# Replacements in an antibody Fv against a Helicobacter canis tRNA ligase domain protein

Target, a His/Gly/Thr/Pro-type tRNA ligase C-terminal domain-containing protein (possibly one domain of it): MQVIIANTKNEQQSRYALELYQALLARGVAVLCDDRDLRFGAKMADFELVGAALYGIVVGKGLESGVIECIKRDGLEKQELSATEVQVVCEAIMERLER

Starting Fv: VH: QVQLLESGAELARPGASVKLSCKASGYTSTVYDMQWVRQRPGQGLEWIGAILTINDFTRYSQKFKGKATLTADTSSSTASMQLSSLASEDSAVYYCARYDTTGAYWGQGTSVTVSS VL: DIQMTQSPSSLSASLGGKVTITCKANQDIEKAVAWYQHKPGKGPRLLIYYSYKLESGISSRFSGSGSGRDYSFSISNLEPEDAATYYCLQNPSLSYTFGGGTKLEIK

The starting heavy chain faced the target's Q12–E19 helix, L63–G66 segment and A83–E85 loop, while the light chain reached helical E91 and E95. Numbering runs sequentially along each chain.

All structures and outcomes came from prediction, and real binding may differ. Each design was built on and compared with the reference, the best design up to that point.

## Heavy-chain F57P and light-chain E30V

Heavy-chain F57 lay against target S65 and G66, and light-chain E30 formed a salt bridge with target R99. The replacements were predicted to destabilize the complex greatly. No reliable pose emerged; losing either the aromatic surface or the charge pair could have been responsible.

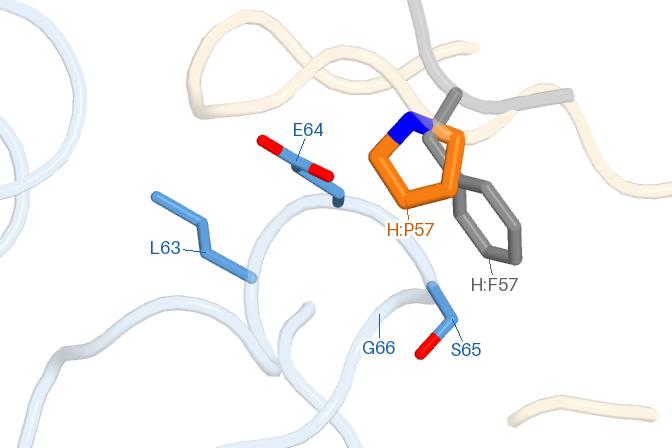
Heavy-chain F57P overlaid on the reference pose near target L63–G66, with the old side chain gray, the new orange and the target blue. These views use one predicted model apiece and draw its polar contacts as dashes; the text follows the consensus of the predictions, so the two can differ.

## Light-chain Y50H and S93D

In the light chain, Y50 rested on target E95 and S93 grazed target S82. A large destabilization was predicted, with the binding geometry unresolved. Histidine may have covered the helix less well, or aspartate may have been repelled by this acidic region.

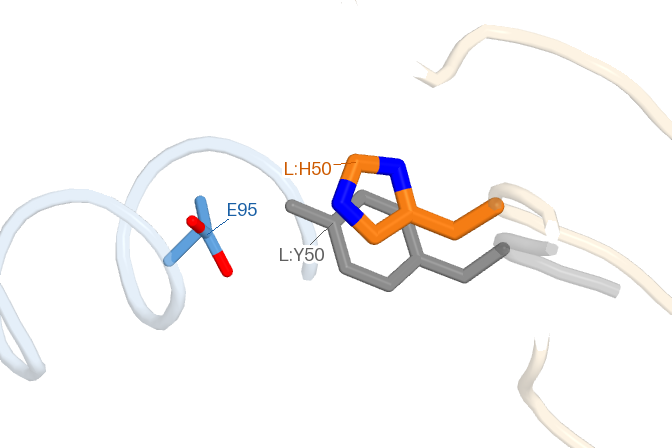
Light-chain Y50H overlaid on the reference pose beside target E95.

## Heavy-chain D33Y and Y99M

Heavy-chain D33 hydrogen-bonded to target T84 and, through a backbone contact, E85; heavy-chain Y99 touched target V88. This pair was predicted to destabilize the complex severely. The Fv could not be placed reliably, perhaps because tyrosine lacked room against the target loop.

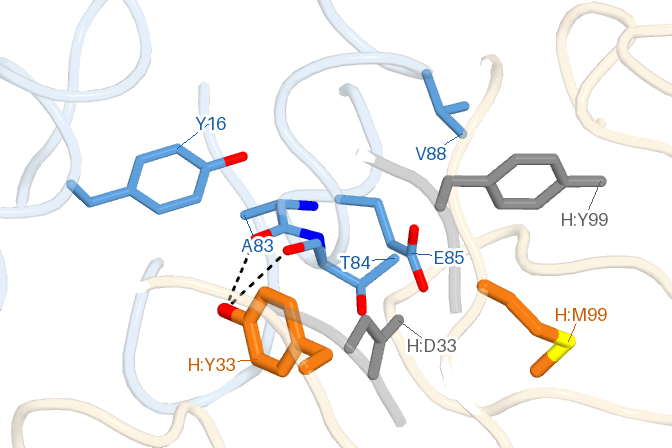
Heavy-chain D33Y and Y99M with target Y16, T84, E85 and V88.

## Heavy-chain F57D and Y99V

These heavy-chain aromatics covered target S65 and G66 (F57) and V88 (Y99). Predicted stability fell sharply, and no dependable pose remained. Aspartate would replace a flat packing surface with a charge near target E64, although the valine may also have contributed.

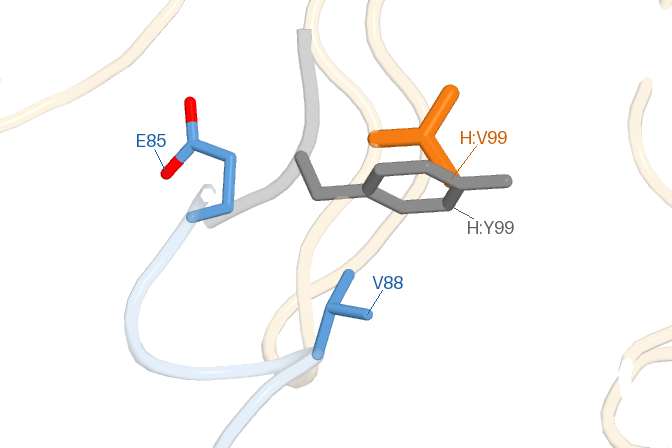
Heavy-chain Y99V overlaid on the reference pose near target E85 and V88.

## Heavy-chain Y99K and D100Q

Heavy-chain Y99 contacted target V88, while neighboring D100 brushed target E85 and Q87. The design was predicted to destabilize the complex.

The lysine formed a salt bridge with target E85, and the glutamine only skimmed Q87. Heavy-chain Q35 gained a hydrogen bond to E85, but heavy-chain R98 lost its salt bridge there. The new charge pair may therefore have merely displaced an existing one.

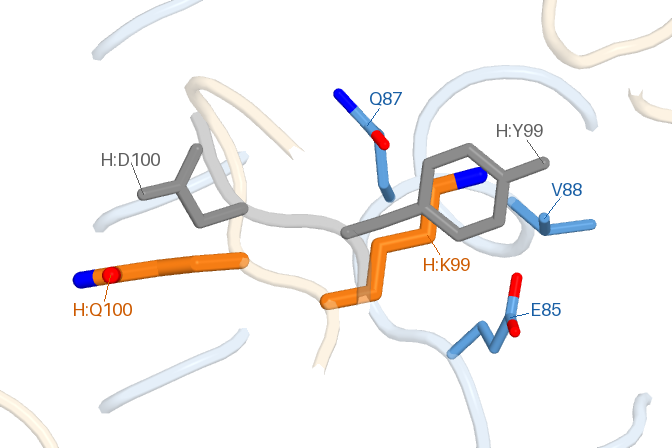
Heavy-chain Y99K and D100Q with target E85, Q87 and V88.

## Heavy-chain D33L and T101I

Heavy-chain D33 hydrogen-bonded to the target's T84–E85 loop, and heavy-chain T101 leaned on target Q87. Prediction pointed to a greatly destabilized complex with no settled pose. Both replacements put larger, nonpolar side chains against polar partners, so either could have interfered.

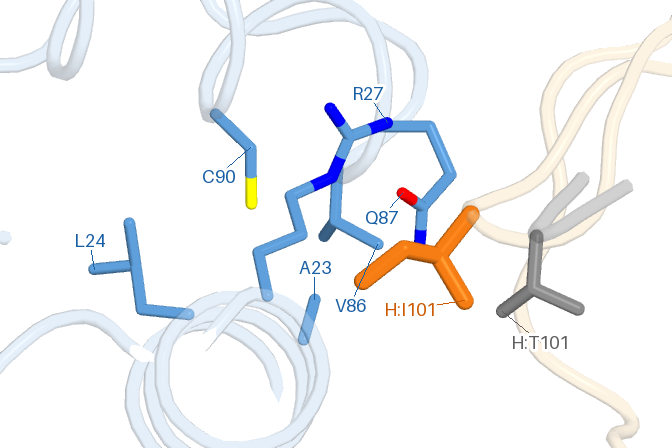
Heavy-chain T101I overlaid on the reference pose near target A23, R27, V86 and Q87.

## Heavy-chain L52I and light-chain Y50R

Heavy-chain L52 sat against target A83 and T84, and light-chain Y50 against target E95. Together the replacements were strongly destabilizing in the prediction, leaving the pose uncertain. Arginine might complement nearby glutamates, but the lost ring or isoleucine's different branching may have mattered more.

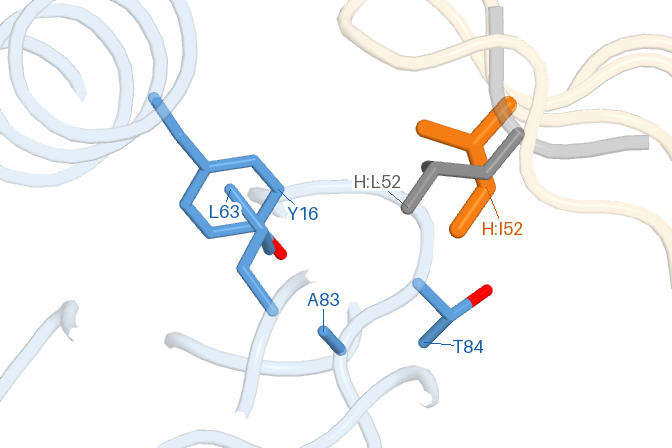
Heavy-chain L52I overlaid on the reference pose near target Y16, L63, A83 and T84.

## Heavy-chain D33R and I54V

Heavy-chain D33 engaged target T84 and E85. Heavy-chain I54 lay against target Q12 and R15, with a backbone hydrogen bond to Q12. The complex was predicted to be much less stable, and no credible pose resulted. Arginine may have been too long despite opposing E85's charge, while valine offered less packing surface.

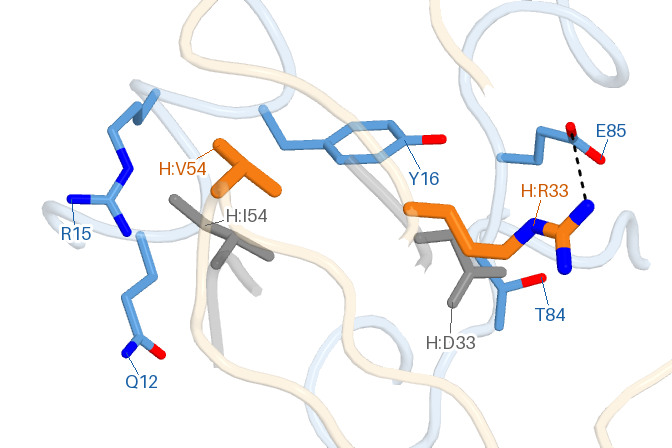
Heavy-chain D33R and I54V with target Q12, R15, T84 and E85.

## Heavy-chain D33S and L52P

Heavy-chain D33 and L52 both met the target's A83–E85 loop. Replacing them was predicted to destabilize the complex substantially, with no trustworthy pose. Serine may have fallen short of aspartate's partners, or proline may have distorted CDR-H2.

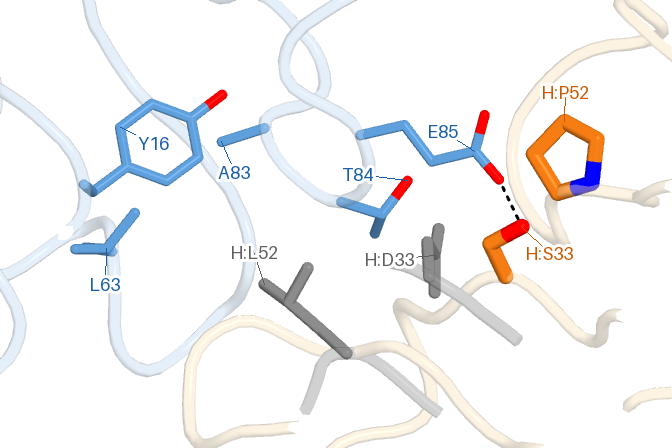
Heavy-chain D33S and L52P with target Y16, L63 and A83–E85.

## Heavy-chain Y99P and light-chain Y96H

Heavy-chain Y99 rested on target V88, and light-chain Y96 scarcely reached target T84. These replacements were predicted to stabilize the complex, and the design became the reference.

The proline settled against target E85, which the histidine touched lightly. Heavy-chain Q35 hydrogen-bonded to E85 and heavy-chain R59 met target T84. However, heavy-chain R98 lost its salt bridge, and heavy-chain D33 sat near the like-charged E85. Much the same rearrangement had accompanied Y99K with D100Q, so these contacts did not explain the gain.

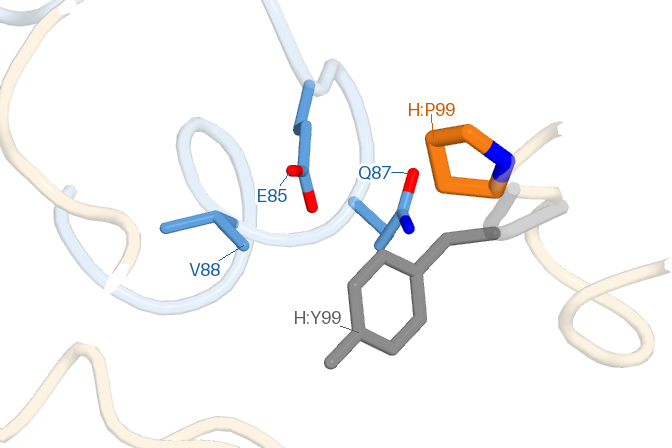
Heavy-chain Y99P with target E85, Q87 and V88.

## Heavy-chain R59W and D100N

In the reference, heavy-chain R59 lay against target T84 and heavy-chain D100 grazed target Q87. The prediction was a large loss of stability without a reliable pose. A rigid tryptophan may have crowded T84, though its effect was not separated from the asparagine's.

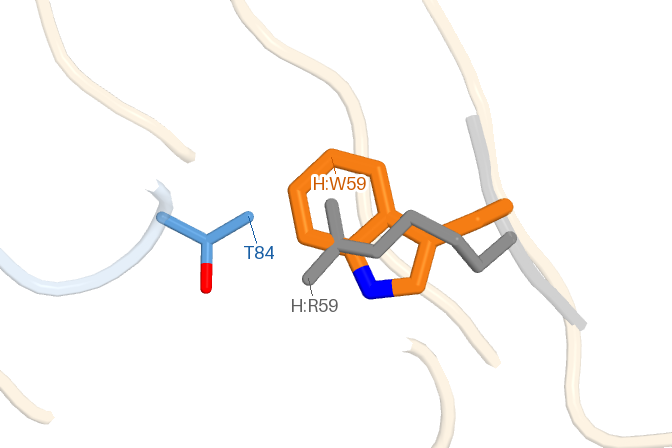
Heavy-chain R59W overlaid on the reference pose beside target T84.

## Heavy-chain S29H and N55G

Heavy-chain S29 hydrogen-bonded to target E19, and heavy-chain N55 to the backbone of target L63. This design was predicted to destabilize the complex drastically, and its pose was unresolved. Glycine has no side chain to make the L63 bond, and histidine may have fitted poorly in serine's place.

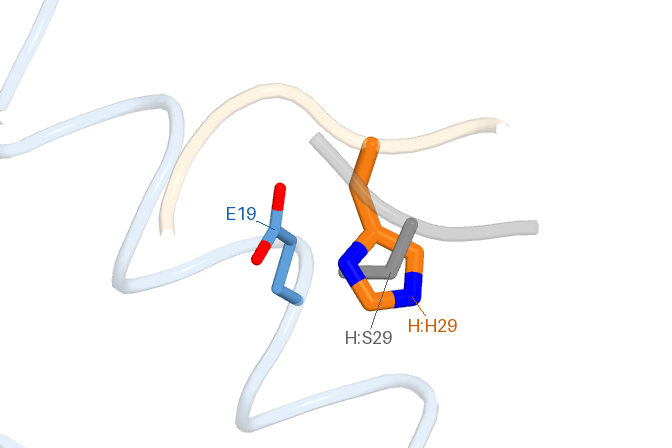
Heavy-chain S29H beside target E19.

## Heavy-chain P99Y and light-chain K53R

Heavy-chain P99 touched target E85, while light-chain K53 packed against target E91 and formed a salt bridge with it. Stabilization was predicted, making this the new reference.

The restored tyrosine now lay on E85, and the arginine kept both interactions with E91. Heavy-chain F57 gained packing and R59 a hydrogen bond at target T84, and heavy-chain T101 reached target A23. Arginine's broader charged group may have suited E91, but neither replacement was tested alone.

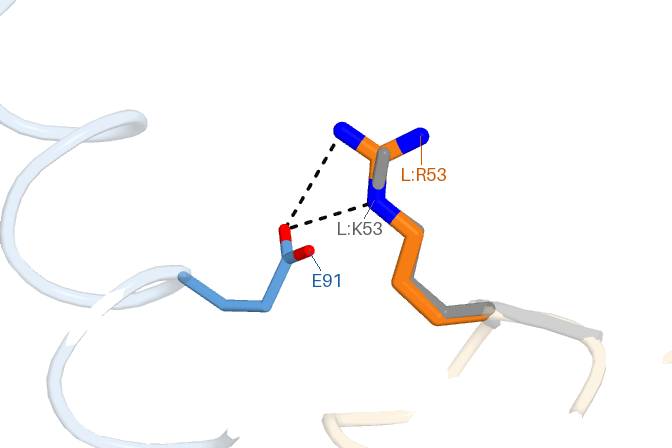
Light-chain K53R beside target E91.

## Light-chain Y50W and E55D

Light-chain Y50 covered target E91, A92 and E95 and hydrogen-bonded to E95; light-chain E55 just reached target Q87. The pair was predicted to destabilize the complex.

The tryptophan kept the hydrogen bond, but its packing shifted from E95 to target V88. The shorter aspartate made no consistent contact. Either change might have outweighed packing gained elsewhere, such as heavy-chain I54 on target Y16.

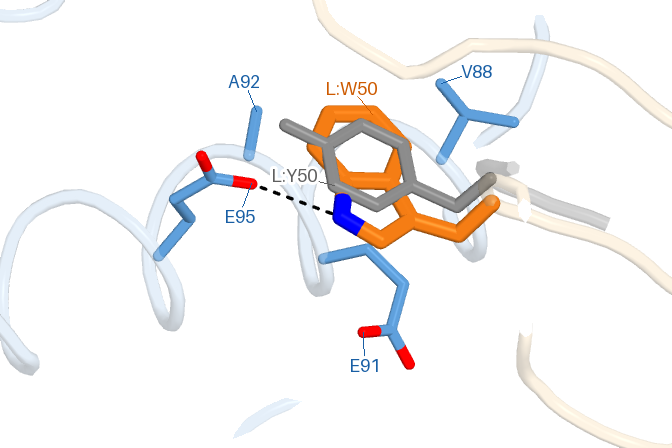
Light-chain Y50W with target V88, E91, A92 and E95.

## Heavy-chain I54Y and light-chain R53H

Heavy-chain I54 engaged target Q12 and R15, and light-chain R53 paired with target E91. The predicted complex was far less stable and had no dependable geometry. Histidine, shorter and mostly neutral, probably could not sustain the salt bridge, and tyrosine may have crowded the Q12 helix.

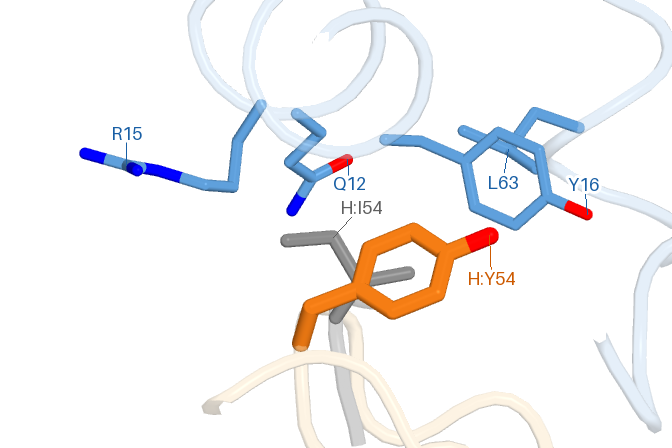
Heavy-chain I54Y overlaid on the reference pose near target Q12, R15, Y16 and L63.

## Heavy-chain T101A and light-chain A32Y

Heavy-chain T101 contacted target A23 and V86, whereas light-chain A32 had no consistent partner. The replacements were predicted to stabilize the complex and were carried forward.

The alanine kept V86 and gained a backbone hydrogen bond with target R27. The tyrosine reached target V88, and light-chain P92 gained packing on E85 and V88, though light-chain N91 lost its packing on E85. The smaller residue may have let CDR-H3 settle while the ring covered a hydrophobic spot; their contributions were not separated.

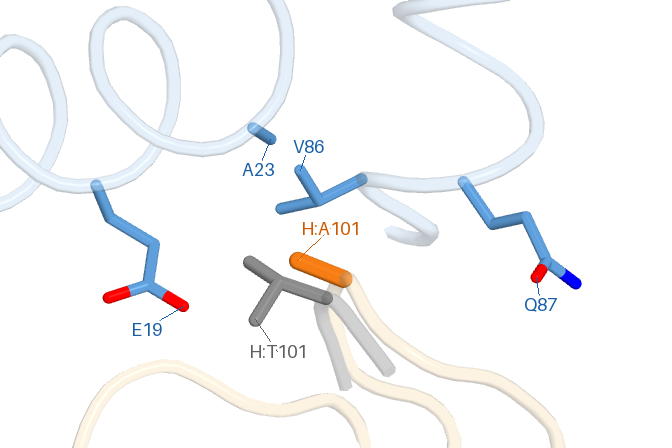
Heavy-chain T101A with target E19, A23, V86 and Q87.

## What the predictions favored

That last design was the best overall, predicted to stabilize the complex far beyond the start. It carried heavy-chain T101A and light-chain A32Y, K53R and Y96H.

Final Fv: VH: QVQLLESGAELARPGASVKLSCKASGYTSTVYDMQWVRQRPGQGLEWIGAILTINDFTRYSQKFKGKATLTADTSSSTASMQLSSLASEDSAVYYCARYDATGAYWGQGTSVTVSS VL: DIQMTQSPSSLSASLGGKVTITCKANQDIEKYVAWYQHKPGKGPRLLIYYSYRLESGISSRFSGSGSGRDYSFSISNLEPEDAATYYCLQNPSLSHTFGGGTKLEIK

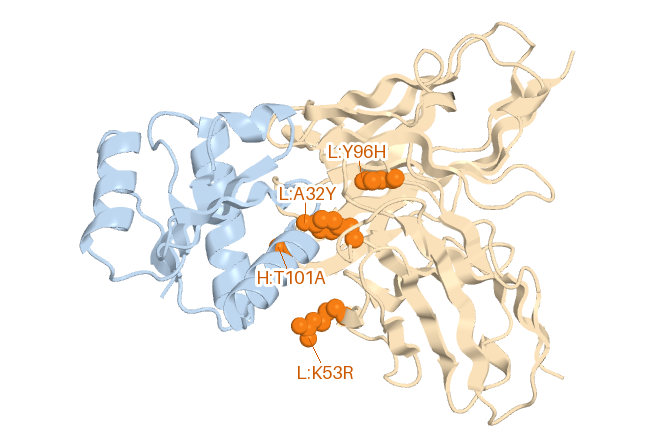
The final complex, with the target pale blue, the Fv pale orange and changed side chains as orange spheres.

The modelled interface centered on target T84 and E85. Heavy-chain D33, L52, F57 and R59 packed around T84, while E85 had polar partners in heavy-chain Q35 and light-chain N91. On one flank, small polar heavy-chain S29 and T30 bonded to target E19 and R15, aliphatic I54 met Q12 and R15, and N55 bonded to the L63 backbone.

On the other flank, the predictions favored a small residue at heavy-chain 101, tyrosines at light-chain 32 and 50 against target V88 and E91–E95, and positive charges at light-chain 53 and 31 facing target E91 and E95. Heavy-chain 99 accommodated either tyrosine or proline.

The predictions argued against replacing heavy-chain D33, despite its proximity to E85, against disturbing heavy-chain L52, I54, F57 or light-chain Y50, and against assuming that any added positive charge would help. Because every replacement came in a pair, these preferences remain inferences.